The target is a putative restriction endonuclease from Actinomycetes.

Target sequence: MTGELRDLDPPAGGWTTDDLDELPESHRRYELIDGTLVVSPSPTNVHQTLAARLGVALEDNCPPEYDVTQAVEIRVSKRRSFVPDLLVTTADAAAGQPAKFAPDDVHLVVEVVSPGEFDESVTTDEPWPVDVAISRITPRHFRPGSA

Starting binder sequence: MKRYRYYFIDKGNGTVIPVIIEYDENGKIKVRAYFSLPKEKARKLLEKLEKLGDSEELERAREEIRRFLER

Predicted structure:
């Protein structure tokens, strides 16, 4: 191990989830797309605040059979692993306090995508009816164009 | 020019969560929620994707759905 992931050569045959478990702990998010390791850049404060507030909004009406959580790995296969911004799982799966979810336990994935102006709302009918106005979760001091 | 990022979470029970994110160069911050689809709805998603333009990323997403439908 040379220390940082940017300096690592891929294992022969590509990366697996077993390889992820042997990496040093990091604040980076590691995803696997068919054996390719993807390391995401650090998110902005706007991204993180919006995700956190959306999580609270989802929790407000979350039925008892589900649980809302942030940034927990979903291990789809040995070569596919993703870390969504928010996810909804079964409450039973969450009660086990796992570090990673199996795909069958996951019912909703939410992604906060692209910088810029906000959409009007987040709307879905599954796994329960959700309609969250983005203006309700917009960071308090966000001003378009004020970088 | 449109770019796509996709990943599919095959739940192993005949459903899939298809995450397909469309970027644009001047796009808004988008918040997208994706839930489990049975094969019938995944087929409808494929029909919608077939109407979009061409890109390597989009064609890979189409092939992923086709493979799921064949299982």
């Amino acid at each position: 191990m040379t220390g940082e992931l940017r300096d690592l050569d891929p294992p022969a045959g590509g990366w697996t989830t077993d390889d992820l478990d042997e990496l040093p702990e990091s604040h980076r998010r590691y995803e696997l797309i068919d054996g390719t390791l993807v390391v995401s850049p650090s998110p902005t404060n706007v991204h993180q605040t919006l995700a956190a507030r959306l999580g609270v909004a989802l929790e407000d009406n979350c039925p008892p059979e589900y649980d809302v959580t942030q940034a927990v790995e979903i291990r789809v296969s040995k070569r596919r692993s993703f870390v969504p911004d928010l996810l909804v799982t079964t409450a039973d799966a969450a009660a086990g306090q796992p570090a990673k979810f199996a795909p069958d336990d996951v019912h909703l994935v939410v992604e906060v995508v692209s910088p810029g102006e906000f959409d009007e709302s987040v709307t879905t009918d599954e796994p329960w009816p959700v309609d969250v106005a983005i203006s309700r979760i917009t960071p308090r001091h966000f001003r378009p164009g004020s970088a | 020019m449109k770019r796509y990022r996709y990943y599919f979470i095959d739940k192993g029970n005949g459903t899939v969560i298809p995450v397909i994110i469309e970027y644009d160069e001047n796009g808004k911050i988008k918040v997208r929620a994706y839930f489990s689809l049975p094969k019938e709805k995944a087929r409808k998603l494929l029909e919608k994707l077939e109407k979009l333009g061409d890109s390597e990323e989009l064609e890979r997403a189409r092939e992923e759905i086709r493979r799921f439908l064949e299982r």

All structures and binding outcomes here are computer predictions, not measurements.

## Variant 1: R5S, F8D, E64D

Binder R5 and E64 form salt bridges with target E31 and R80, respectively, while binder F8 grazes target V76, R80 and F82. Together the swaps give a large predicted loss. The complex cannot be modelled reliably, so no single cause emerges.

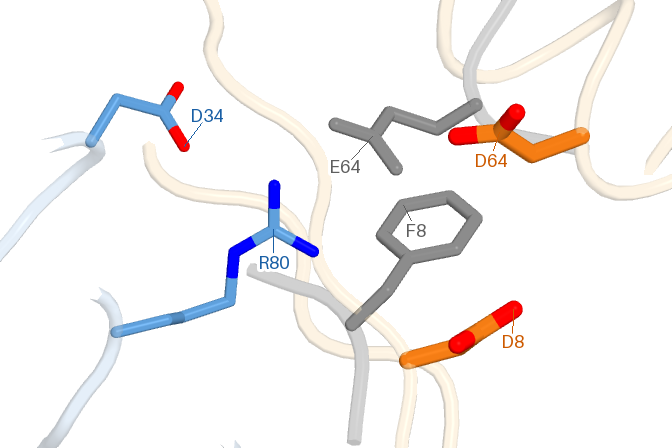
F8D and E64D near target D34 and R80, with old side chains gray, new ones orange and target residues blue. Here and below, any dashes link polar atoms that lie close in one sampled model; the discussion ignores those that don't recur across predictions.

## Variant 2: R5E, A33K, E64S

Besides the same two salt-bridging residues, this variant changes binder A33, which lies lightly against target L108, V109, V110 and V122. It is expected to reduce affinity sharply. Its placement is uncertain, but like charges near target E31 or a lysine among hydrophobic residues could be responsible.

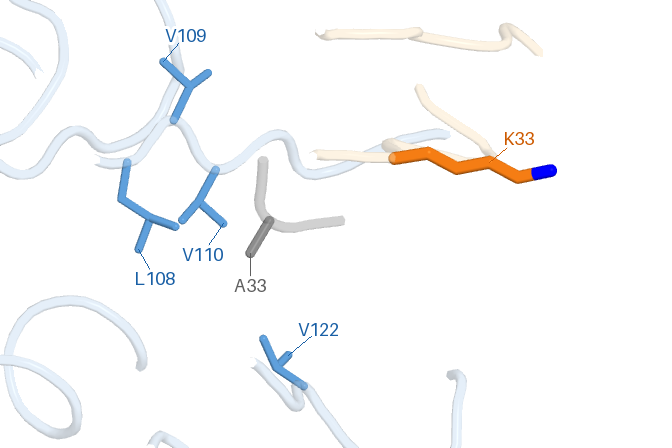
A33K, overlaid on the parent's pose, with target L108, V109, V110 and V122.

## Variant 3: K11R, I29P, R32S

Binder K11 contacts target P103 and D104 and hydrogen-bonds to the V106 backbone. Binder I29 lies along target S114–F118, and binder R32 has a backbone bond to target E111 and a salt bridge to D119. Predicted affinity is essentially unchanged, and the parent sequence stays.

R11 trades target P103 and D104 for H107, P29 keeps a smaller footprint, and S32 retains only the backbone bond. The salt bridge to target D119 may be dispensable, unless another swap compensates.

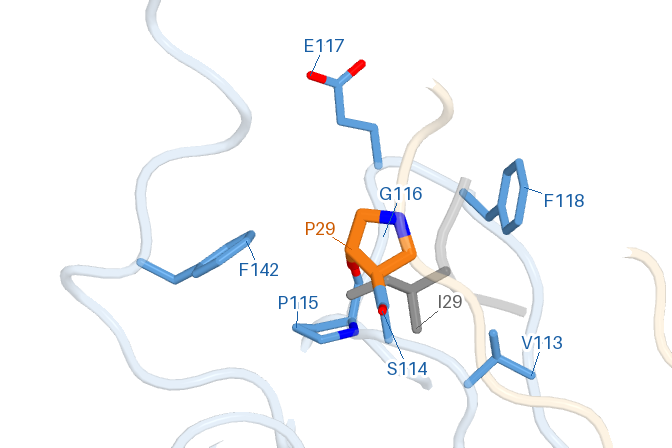
I29P beside target V113–F118.

## Variant 4: A33H

Binder A33 makes only light contact with target L108, V109, V110 and V122. This single swap is expected to hurt greatly. No dependable binding mode remains, probably because the hydrophobic site has little room for a bulky, polar ring.

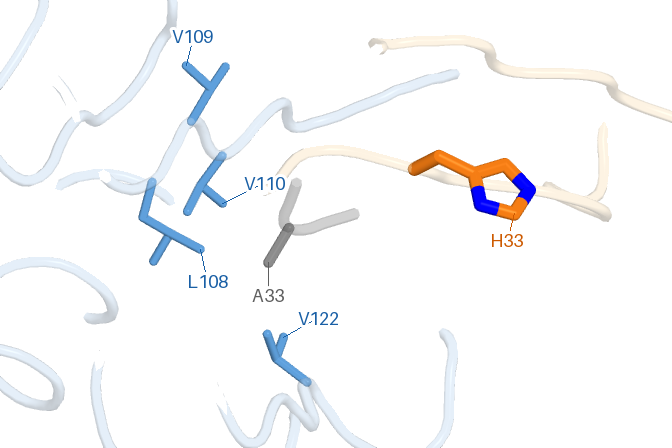
A33H, overlaid on the parent's pose, with target L108, V109, V110 and V122.

## Variant 5: Y7K, K11N, R32Y

Binder Y7 rests against target F82 and hydrogen-bonds to E111. Binder K11 reaches target P103, D104 and V106, and binder R32 engages target E111 and D119. The result is a large predicted loss. With no trustworthy model of the complex, the effects cannot be separated.

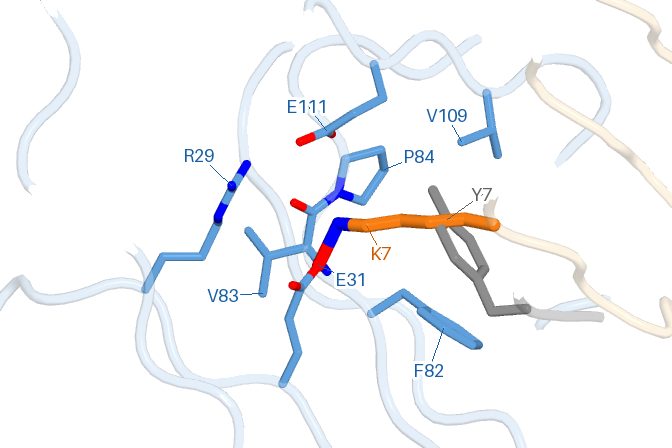
Y7K with target E31, F82, V109 and E111.

## Variant 6: I29S

Binder I29 touches target S114, P115, G116 and F118 and shares a backbone hydrogen bond with E117. The swap is expected to enhance affinity, and it enters the parent sequence.

S29 gives up target E117 and F118 but hydrogen-bonds to the backbone of S114 and G116. Binder K11 also gains a bond to target H107. A small polar residue plausibly suits this loop's exposed backbone better than a branched hydrocarbon does.

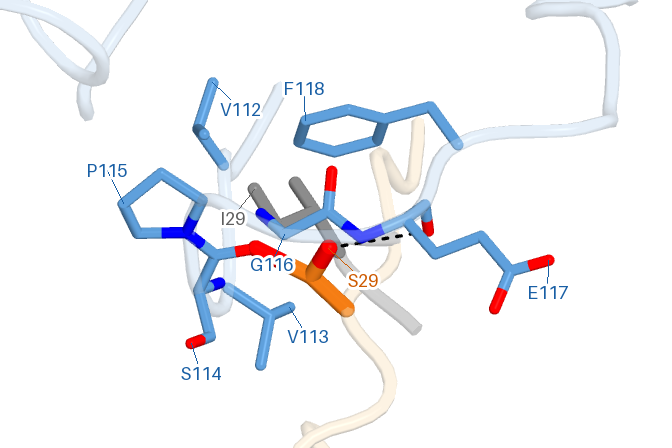
I29S beside target V112–F118.

## Variant 7: Y7R, K11R, E64D

In the parent sequence, Y7 contacts target F82 and E111, K11 contacts target D104, V106 and H107, and E64 pairs with target R80. The combination is expected to reduce affinity.

R7 forms a salt bridge with target E31, R11 adds a bond to the target D104 backbone, and D64 keeps its salt bridge. However, binder S29 loses its packing against target S114 and P115, and binder K30 its backbone bond to target V113. These losses may outweigh the gains.

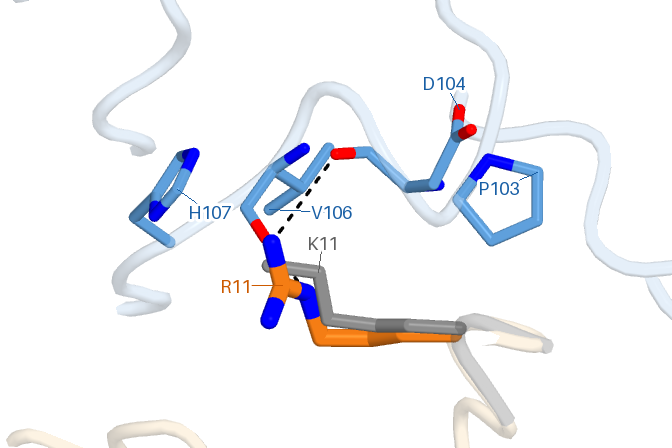
K11R with target P103, D104, V106 and H107.

## Variant 8: F8W, E22Y, R32N

Binder F8 and R32 hydrogen-bond through their backbones to target R80 and E111, respectively, and binder E22 skims target V113. Predicted affinity falls steeply. The binder's position is unresolved, and the old contacts do not explain why.

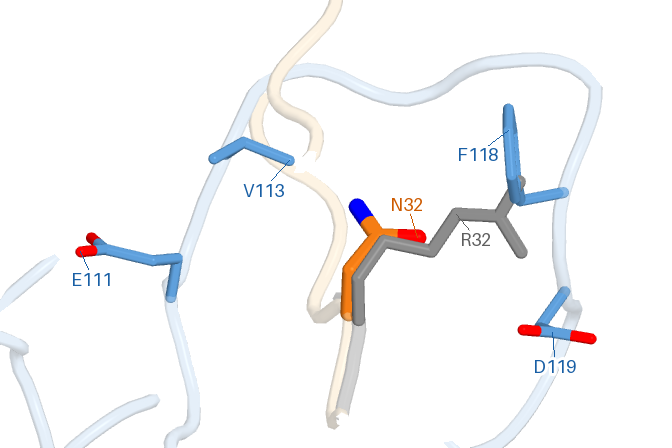
R32N with target E111, V113, F118 and D119.

## Variant 9: R5K, Y23W, E64P

Binder R5 and E64 pair with target E31 and R80, and binder Y23 leans on target V113. These swaps are expected to hurt badly. No reliable complex emerges. Proline removes a charge and could distort the binder's second helix, but its effect is not isolated.

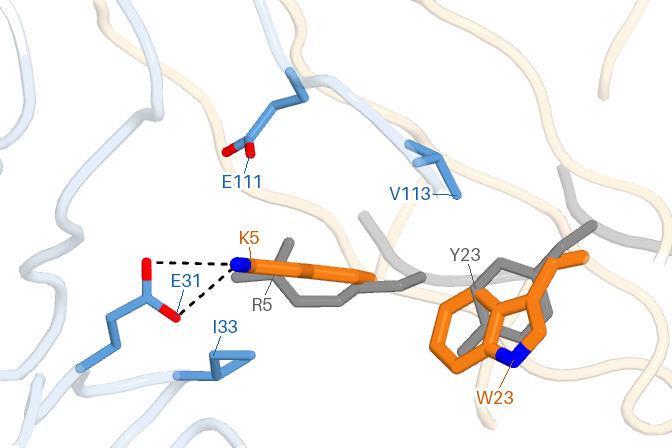
R5K and Y23W with target E31, I33, E111 and V113.

## Variant 10: I9F, I21R, R32M

Binder I9 sits against target V76 and P103, binder I21 against target E111 and V113, and the binder R32 backbone bonds to target E111. A large predicted loss follows. The arrangement is uncertain, though larger side chains may fit poorly where the two isoleucines were.

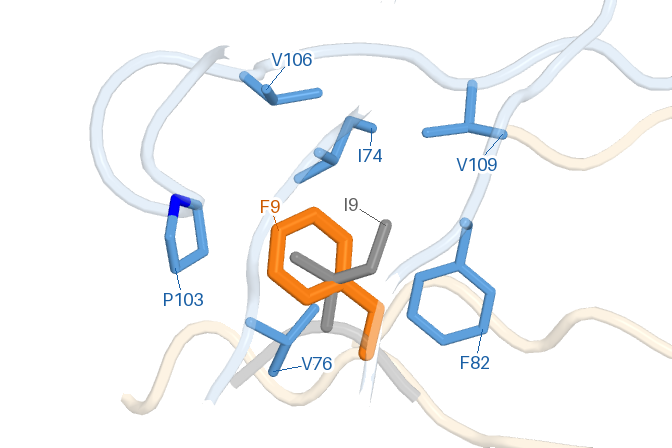
I9F with target I74, V76, F82, P103, V106 and V109.

## Variant 11: F8Y, I17Y, Y34L

Binder F8 has a backbone bond to target R80, and binder I17 touches target V106 and H107. Binder Y34 pairs its backbone with target V109 and lies against E111. The variant is expected to reduce affinity greatly. It cannot be placed with confidence, and crowding at binder position 17 or loss of the ring at 34 could contribute.

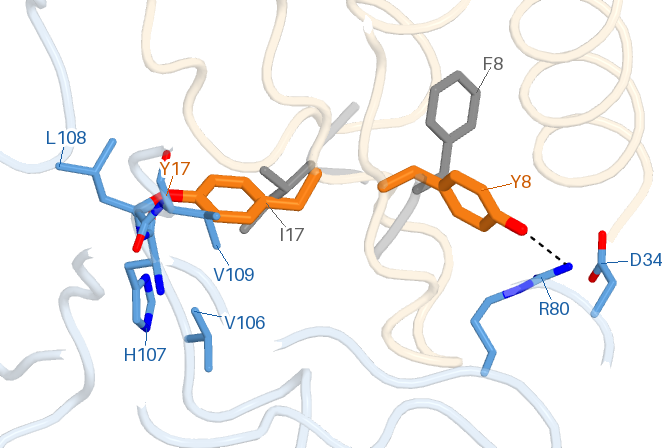
F8Y and I17Y with target D34, R80 and V106–V109.

## Variant 12: D10S, R32Y, Y34V

Binder D10 brushes target V76 and P103, while binder R32 and Y34 make backbone bonds with target E111 and V109, respectively. The predicted loss is large. The binding mode is unclear, although removal of binder Y34 is shared with variant 11.

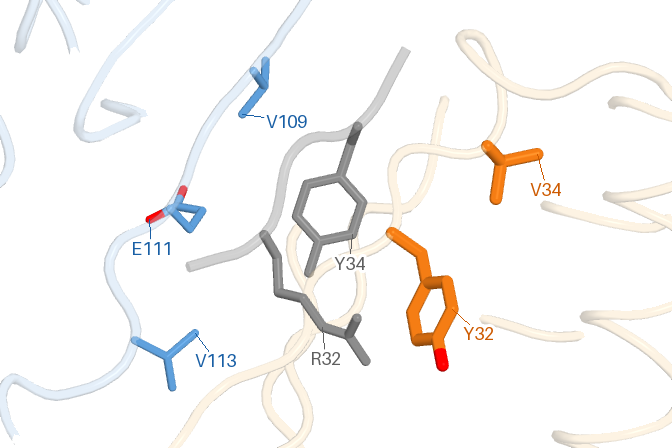
R32Y and Y34V, overlaid on the parent's pose, with target V109, E111 and V113.

## Variant 13: Y7R

Binder Y7 contacts target F82 and hydrogen-bonds to E111. Alone, this swap is expected to hurt.

R7 keeps target F82 and forms salt bridges with E31 and E111, but approaches the like-charged target R29. Binder R5 loses its bridge to target E31, and binder S29 some loop packing. The new bridge to target E31 may therefore just replace an existing one.

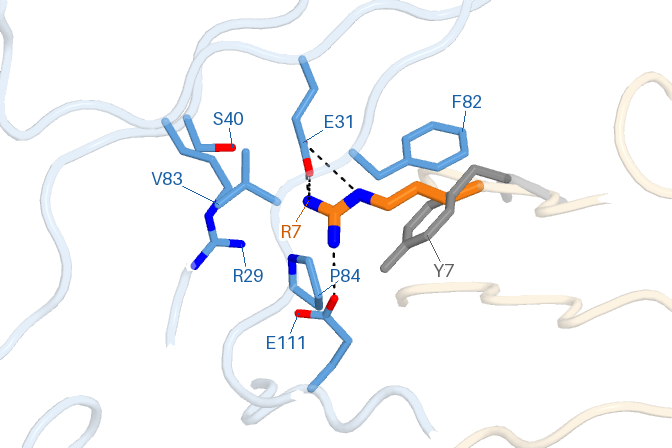
Y7R with target R29, E31, F82 and E111.

## Variant 14: E64D

Binder E64 forms a salt bridge with target R80, close to the like-charged target D34. Shortening it brings a predicted loss.

D64 keeps the bridge and avoids target D34, while binder K11 loses its bond to target H107. The local contacts do not account for the result.

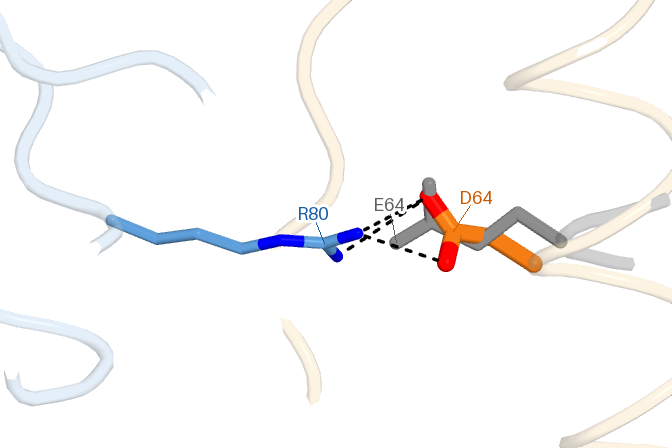
E64D with target R80.

## Variant 15: Y34A

Binder Y34 makes a backbone bond with target V109 and rests against E111. The swap is expected to reduce affinity severely, leaving no dependable model of the complex.

Alanine can make the same backbone bond, so the side chain likely matters, either for contact or for holding the binder's loop in shape. This fits the losses in variants carrying leucine or valine here.

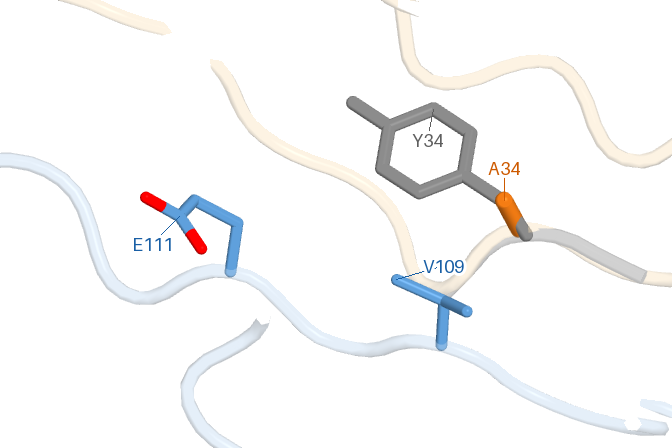
Y34A with target V109 and E111.

## Variant 16: Y7R, K11R, V31I

Binder Y7 contacts target F82 and E111, and binder K11 contacts target D104, V106 and H107. Binder V31 nestles among target V112, V122 and I134. The swaps give a large predicted gain, and all are kept.

I31 additionally reaches target V113. R7 bridges to target E31 in place of binder R5, and R11 bonds to the backbone of target D104 and V106. Binder K28 now lies along target S114–G116, while binder S29 loses some packing there.

Y7R alone and both arginines with E64D were predicted losses, so fuller hydrophobic packing by I31 is a plausible contributor. V31I is never tested alone, however, and the gain belongs to the combination.

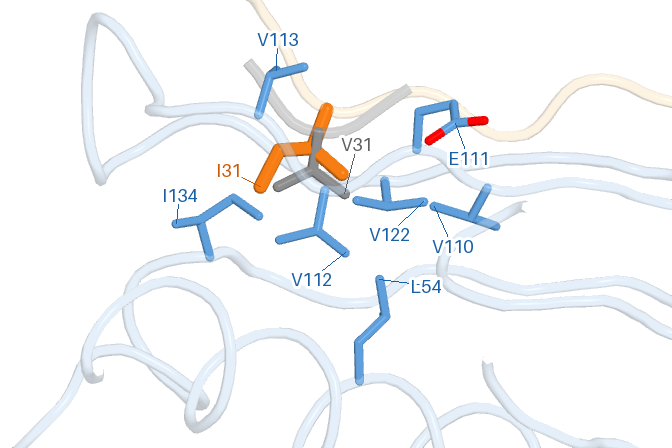
V31I with target V112, V113, V122 and I134.

## Final design and target preferences

Variant 16 is the best design overall. It carries Y7R, K11R, I29S and V31I, and is predicted to bind far more strongly than the start.

Final binder sequence: MKRYRYRFIDRGNGTVIPVIIEYDENGKSKIRAYFSLPKEKARKLLEKLEKLGDSEELERAREEIRRFLER

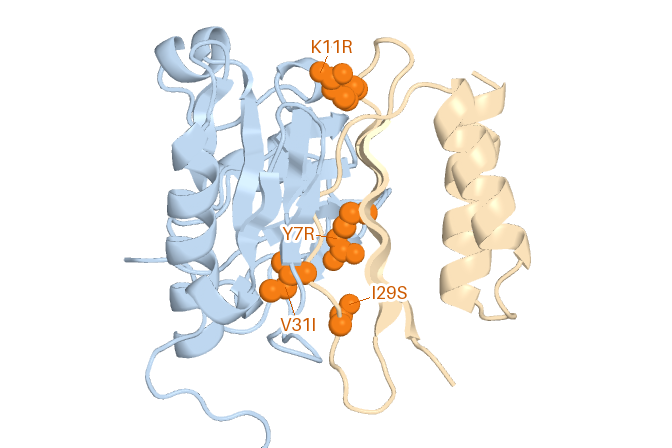
The final complex, with the target pale blue, the binder pale orange and changed side chains as orange spheres.

The predictions favor a binder that follows target H107–G116, with backbone hydrogen bonds from binder positions 29, 34 and 36. Hydrophobic side chains support this pairing: binder I31 meets target V112, V113, V122 and I134, and binder I9, I17, V19 and I21 cover a surface including target V76, V106, V109 and V113.

The clearest preferences in the binder are serine over isoleucine at 29, a small alanine at 33, tyrosine at 34, and glutamate over aspartate at 64, facing target R80. Arginines at binder positions 7 and 11, facing target E31 and the D104–V106 backbone, are favored only in combination with I31. The predictions argue against bulk at binder position 33, trimming the ring at 34, and assuming that an added salt bridge will help by itself.